A nanobody against a DUF3221 domain-containing protein

One aspartate, in a loop of the target, touches three residues of the starting nanobody at once. The target is a DUF3221 domain-containing protein from Eubacteriales. Every structure and binding effect described here is computed, and none is measured.

Target sequence: MKKLLMLISIISLFTVGCTSNNSNEKGKIDIRGKVTSINIDGDNSTILVEGKLEDDTNYDEAYITITKDTKIQKYDMDDSFNSSELELGFIVEVIFEGPVKETSPAQGTAKVLKIISE

Starting binder: DVQLVESGGGLVHPGGSLRLSCAASGRTSRLFQMGWFRQAPGKDREFVAAISWVDDSTYYADSVQGRFTISRDNDKNSVYLQMNSLKPEDTAVYYCAASTQLRVSSDPSDYKYWGRGTQVTVSS

Structure prediction before any mutation:
């Protein structure tokens, strides 16, 4: 029993010790990837974003709803963008609002979408 | 552009408390993170605390966890650092910093905007 508890503690220590790769990063974003599909439906858009699961991301593939309340930011520009300015091939970072449907691809609503590459 | 102005520094005895404030002005719509760094004489600038303006999540350096609390107001232009149970090793210049990145970082190079700093001295 004591040896089993030490194994559990050792596993916890290894996971803490193995977090040094991006030690400067404190939070996560939900997804980073390429916009591979855009569907516009009235006031909302649904995009497909595909990327790699990284140390600071939660998902590698998601259908993302863009609403009128979604903040769209391009690089460090101070102007707001609307969903009509999204294009296939953009690389984006997204933080979801509310619960995420854990399907494959995941399904979420964007709170913030930041275009980081065109 | 963006200006950050700190206030609330001062001299306190060990075990005392201070509340730092940072007001952001200018084109603040591109800021997603704000936080505090500190620099003691002869040391590198180190991370203290940050708050995400996206989801209000908070992050702390281990050395201040449980003693310091970061918060912001409803208009999202100001952040505060409540510092309790102050120790002599908390003595430093405290800098407000802001980032355009979606995630919080403890690396000073990830923060684009900086205040001039406010001195905190904890001394008998």

Numbering is sequential along each chain, with no antibody scheme. The aspartate is target Asp76, which meets binder Arg30, Thr100 and Lys112. Beside it, the target's strands present Ile95 and Val112 among several lysines. Each mutant is made from, and compared with, the best design so far, called the working design. Mutations are always in the binder.

Mutant 1. Would a binder with Gln33 to Ala in CDR1 and Ser106 to Thr in CDR3 outcompete the starting design? Result: Yes, it is predicted to. Position 33 has no lasting target contact in either form. Ser106 grazes target Ser23 and Asn24, whereas Thr106 grazes Glu25 and Lys26. The binder shifts, and its Phe32 gains contact with target Lys114. The new seating may explain the gain, but neither mutation can be credited alone. Both enter the working design.

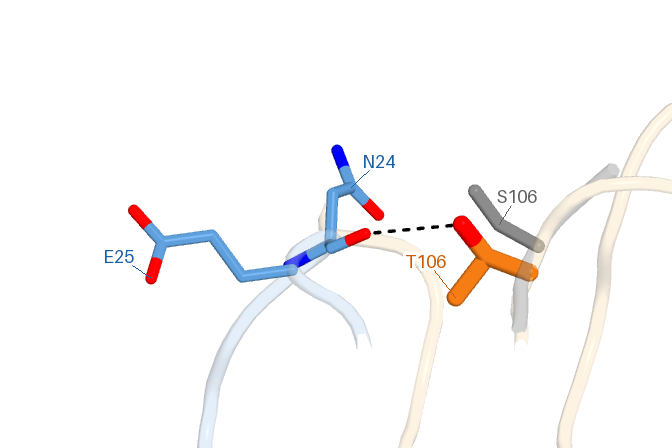
Ser106 to Thr near target Asn24 and Glu25, with the old binder laid onto the new pose, the old side chain gray, the new one orange and target residues blue. Dashes in these pictures mark polar contacts in a single prediction; the discussion ignores those that don't recur across predictions.

Mutant 2. Is Trp53 to Leu, in CDR2, expected to raise or lower affinity? Result: It is expected to raise it. Neither side chain makes steady contact with the target, so the contacts do not explain the improvement. Leu53 is carried forward.

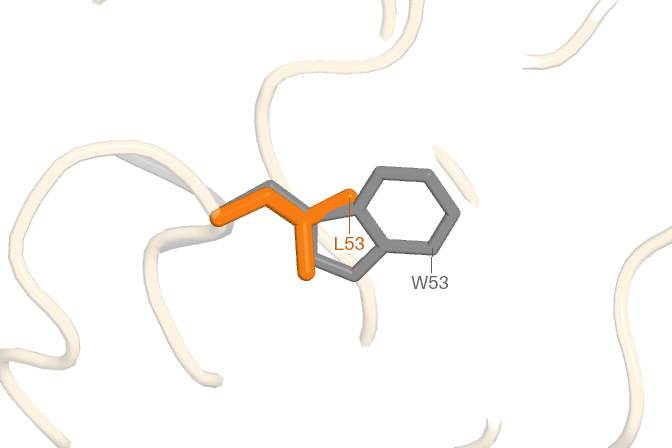
Trp53 to Leu, with no target residue close enough to draw.

Mutant 3. True or false: Arg103 to Gln, in CDR3, changes binding very little. Result: False; predicted binding deteriorates. Arg103 rests against target Lys26, Gly27 and Asp56 and forms a salt bridge with Asp56. Neutral glutamine only brushes this region, and binder Leu102 loses target Ile29 and Val94 while gaining Lys114. The arginine's bridge and packing seem to outweigh its closeness to the positive charges of target Lys26 and Arg32. Arg103 stays.

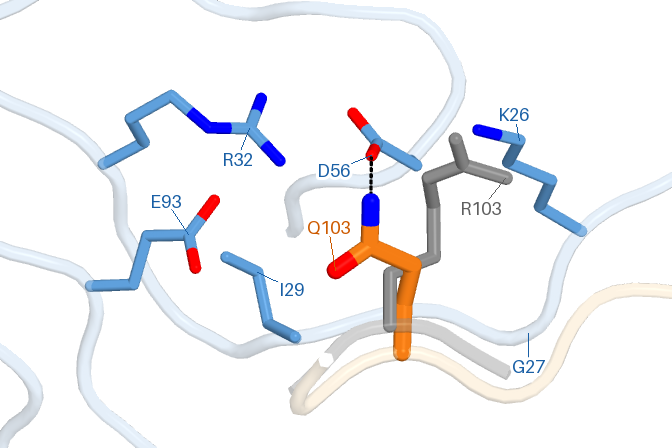
Arg103 to Gln, with target Lys26, Gly27, Ile29, Arg32, Asp56 and Glu93.

Mutant 4. Is binding better after Gln101 to Asp and Leu102 to Met, both in CDR3? Result: No, it is predicted to be worse. Met102 keeps the leucine's contacts with target Ile29, Glu93, Val94, Ile95 and Val112, and adds Lys114. Gln101 only skims target Lys114, while Asp101 puts a negative charge near Glu93. Elsewhere, binder Thr106 gains hydrogen bonds to target Glu25 and binder Asp110 pairs with Lys26, but binder Arg30 loses its salt bridge to Asp78. Repulsion from Glu93 is a plausible cause, though the methionine may share the blame. Neither mutation is kept.

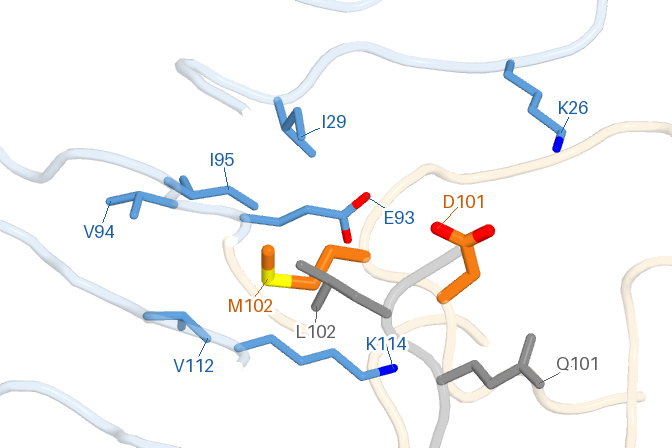
Gln101 to Asp and Leu102 to Met, with target residues including Ile29, Glu93, Ile95 and Lys114.

Mutant 5. Would Leu102 to Thr, in CDR3, tighten or loosen the grip on the target? Result: It is predicted to loosen it greatly. Leucine fits against the largely nonpolar patch of target Ile29, Val94, Ile95 and Val112, beside Glu93. With threonine, no reliable bound arrangement emerges. The shorter, more polar side chain probably cannot fill this patch, which suggests that Leu102 is an anchor. It stays.

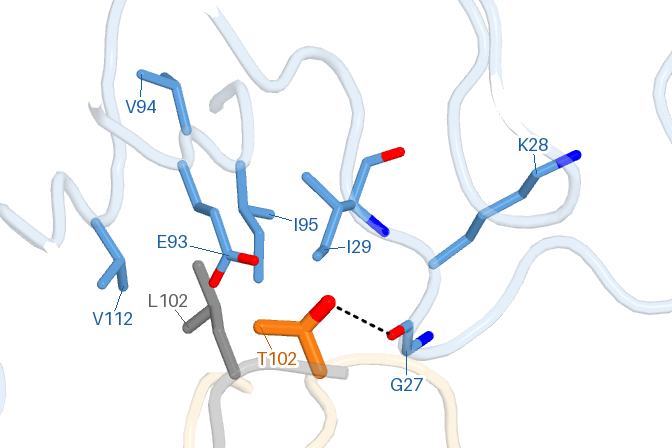
Leu102 to Thr, with target residues including Ile29, Glu93, Val94, Ile95 and Val112.

Mutant 6. Would a binder with Val54 to Gln and Tyr59 to Asn, both in CDR2, outcompete the working design? Result: No, it is predicted to lose by a wide margin. Val54 nestles against target Ile95, Lys111 and Val112, with a backbone hydrogen bond to Lys111, and Tyr59 lies on target Gly27. The mutant cannot be placed with confidence. Polar amides may be poor substitutes at these packing sites, but the two effects cannot be separated. Both mutations are dropped.

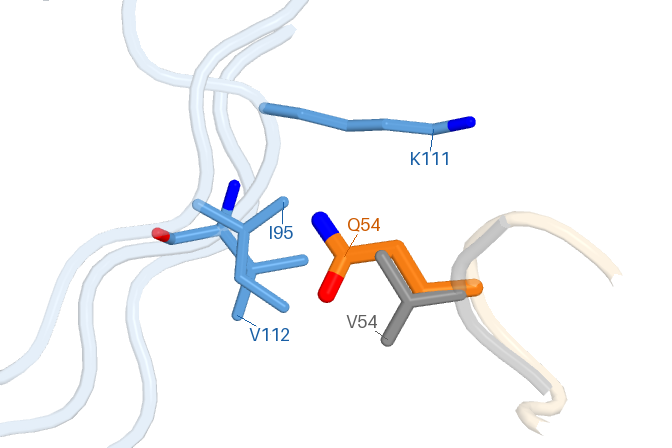
Val54 to Gln near target Ile95, Lys111 and Val112, with the mutant laid onto the earlier design's pose.

Mutant 7. Is Phe32 to His, in CDR1, expected to enhance or reduce affinity? Result: It is expected to reduce it. The phenyl ring lies across target Lys71, Gln73 and Val112. Histidine gives up that packing for a hydrogen bond to Gln73 and contact with Lys114. Lysine and glutamine have hydrocarbon stems, and covering these along with the valine appears to be worth more than the new polar bond. Phe32 remains.

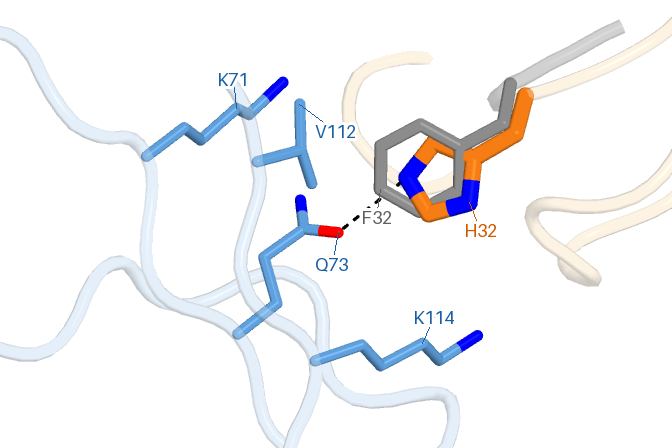
Phe32 to His, with target Lys71, Gln73, Val112 and Lys114.

Mutant 8. True or false: Ser29 to Leu in CDR1, together with Val104 to Phe in CDR3, changes binding very little. Result: False; predicted binding deteriorates sharply. Both original residues make hydrogen bonds through their backbones, Ser29 to target Lys71 and Val104 to the backbone of target Gly27. The mutant has no trustworthy placement. Bulkier side chains may prevent the close approach these bonds need, although either mutation could be responsible. Neither is kept.

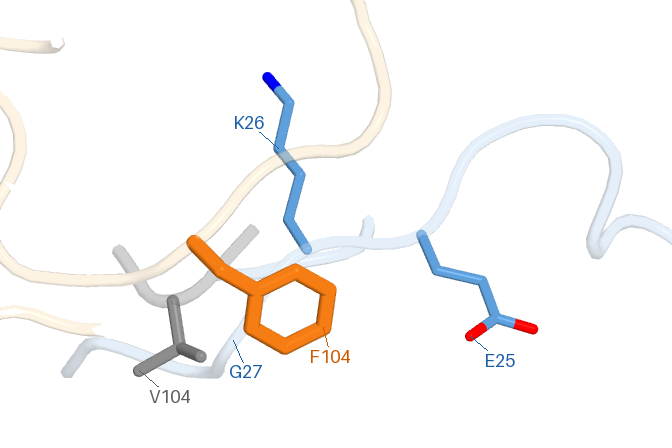
Val104 to Phe, with target Glu25, Lys26 and Gly27.

Mutant 9. Is binding better after Val54 to Tyr in CDR2 and Thr100 to Trp in CDR3? Result: No, it is predicted to be far worse. Val54 sits against target Ile95, Lys111 and Val112. Thr100 touches and hydrogen-bonds to target Asp76, while its backbone bonds to Lys114. With large rings at both positions, the complex has no dependable model. Crowding is a reasonable guess, but it cannot be assigned to one site. The working design is unchanged.

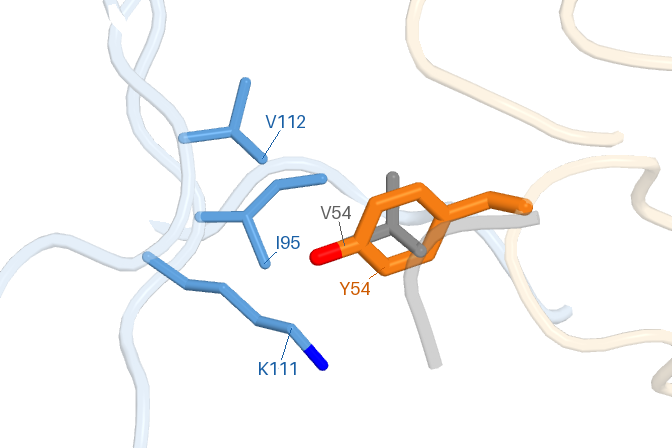
Val54 to Tyr, with target Ile95, Lys111 and Val112.

Mutant 10. Would Tyr59 to His, in CDR2, tighten or loosen the grip? Result: Loosen it, by prediction. Tyrosine lies on target Gly27, where the absence of a side chain lets a ring approach the backbone. The smaller histidine only skims target Glu25, Lys26 and Gly27, and binder Arg103 also loses its packing on Gly27. Tyrosine's reach probably helps hold this loop, which would fit the asparagine in mutant 6 as well. Tyr59 stays.

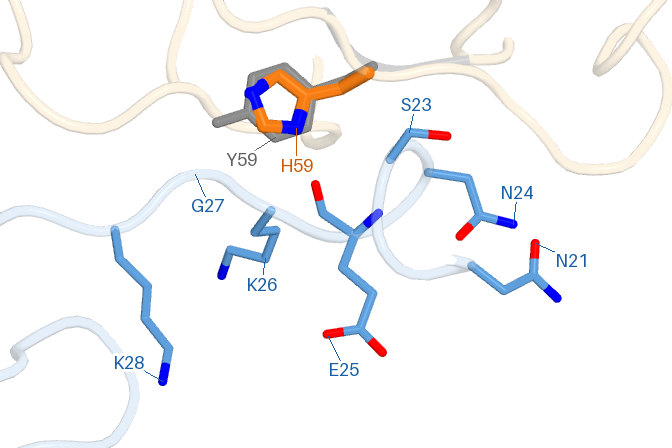
Tyr59 to His beside target loop residues including Glu25, Lys26 and Gly27.

Mutant 11. Would a binder with Val54 to Trp, in CDR2, outcompete the working design? Result: No, it is predicted to lose badly. Valine's fit against target Ile95, Lys111 and Val112 gives way to a complex with no reliable arrangement. This time position 54 changes alone, and tryptophan is largely nonpolar, so size is the likelier problem. Glutamine and tyrosine, in mutants 6 and 9, are also larger than valine. Val54 is retained.

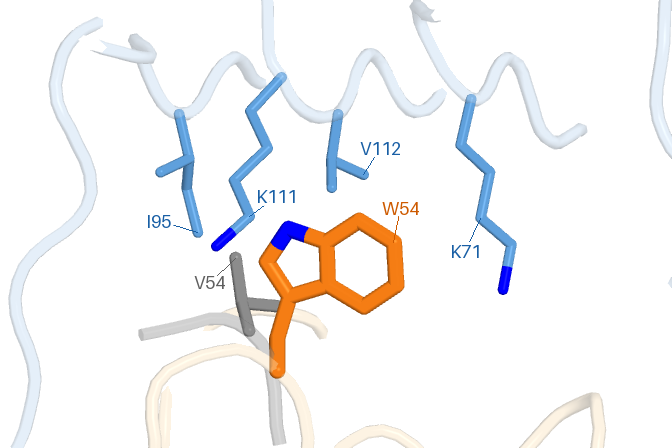
Val54 to Trp, with target Lys71, Ile95, Lys111 and Val112.

Mutant 12. Is Arg27 to Lys, in CDR1, expected to enhance or reduce affinity? Result: It is expected to do neither. Arginine both touches target Asp78 and forms a salt bridge with it. Lysine keeps the contact and the positive charge but loses the bridge, which suggests that this particular ion pair adds little. The working design keeps Arg27.

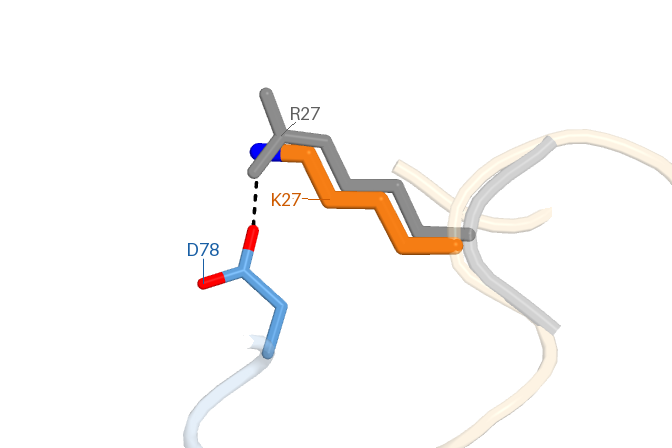
Arg27 to Lys, with target Asp78.

Mutant 13. True or false: Thr58 to Glu, in CDR2, changes binding very little. Result: True, as modelled. Neither residue keeps any contact with the target, so the added charge presumably sits too far away to matter. Thr58 is left in place.

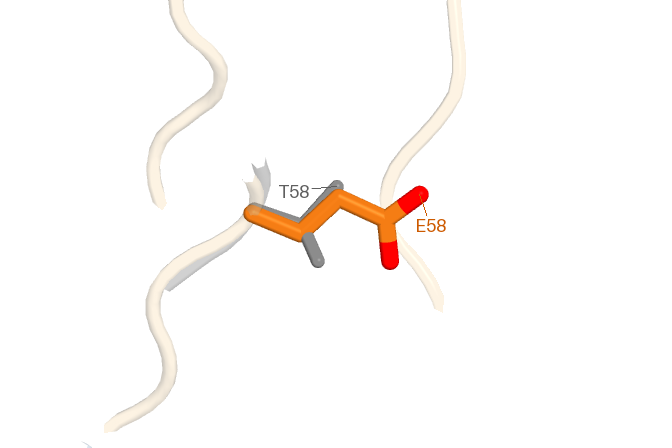
Thr58 to Glu, with no target residue near enough to show.

Mutant 14. Is binding better after Arg30 to Gly in CDR1 and Arg103 to Ser in CDR3? Result: No, it is computed to be worse. Arg30 lies against target Asp76, bonds to its backbone and forms a salt bridge with Asp78, whereas glycine makes only glancing contacts. Ser103 hydrogen-bonds to target Asp56 and the Gly27 backbone, but lacks the arginine's salt bridge and packing. Binder Ser29 gains a bond to the target's Asp78 backbone. Mutant 3 suggests that losing Arg103 could be enough, leaving the glycine's share unknown. Both mutations are dropped.

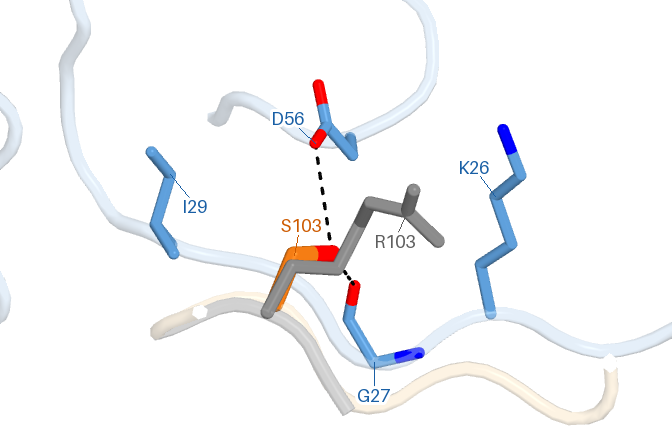
Arg103 to Ser, with target Lys26, Gly27, Ile29 and Asp56.

Mutant 15. Would Arg30 to Ile, in CDR1, tighten or loosen the grip? Result: It is predicted to tighten it. Isoleucine gives up the salt bridge to target Asp78 and the hydrogen bond to the Asp76 backbone, but packs against both aspartates. Binder Arg27 takes over the bond to that backbone. Exposed salt bridges compete with water, so a close fit may be worth more here than charge. Ile30 joins the working design.

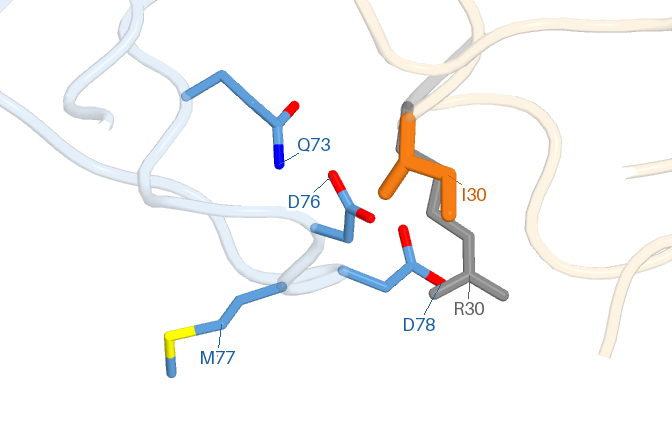
Arg30 to Ile, with target Gln73, Asp76, Met77 and Asp78.

The best design overall is mutant 15, which carries Arg30 to Ile, Gln33 to Ala, Trp53 to Leu and Ser106 to Thr. Its interface is modelled with confidence, and it is predicted to bind far better than the starting design.

Final binder: DVQLVESGGGLVHPGGSLRLSCAASGRTSILFAMGWFRQAPGKDREFVAAISLVDDSTYYADSVQGRFTISRDNDKNSVYLQMNSLKPEDTAVYYCAASTQLRVSTDPSDYKYWGRGTQVTVSS

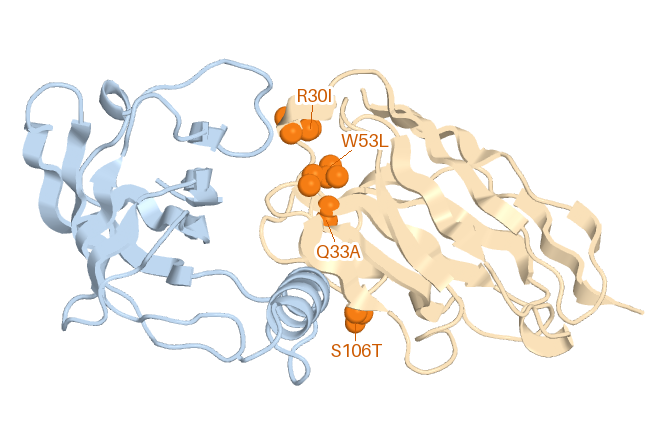
The whole final complex, with the target pale blue, the binder pale orange and the side chains that differ from the start as orange spheres.

The predictions favor a binder that covers target Ile95 and Val112 with well-fitted nonpolar side chains: leucine at binder position 102, a compact valine at 54 and, reaching Val112 from the Lys71 side, phenylalanine at 32. Around this core they favor Tyr59 on target Gly27, Arg103 paired with target Asp56, and Ile30 against target Asp76 and Asp78. Binder Thr100 and Lys112 also hold Asp76, though neither is tested alone. Ala33, Leu53 and Thr106 accompany gains without clear contacts to explain them, while position 27 tolerates lysine and 58 tolerates glutamate.

The predictions argue against bulk at binder position 54, a short polar residue at 102, histidine at 32 or 59, and loss of the arginine at 103. On the weaker evidence of paired mutations, they also discourage a negative charge at 101 and large side chains at 29, 100 and 104, where the binder's backbone bonds to the target.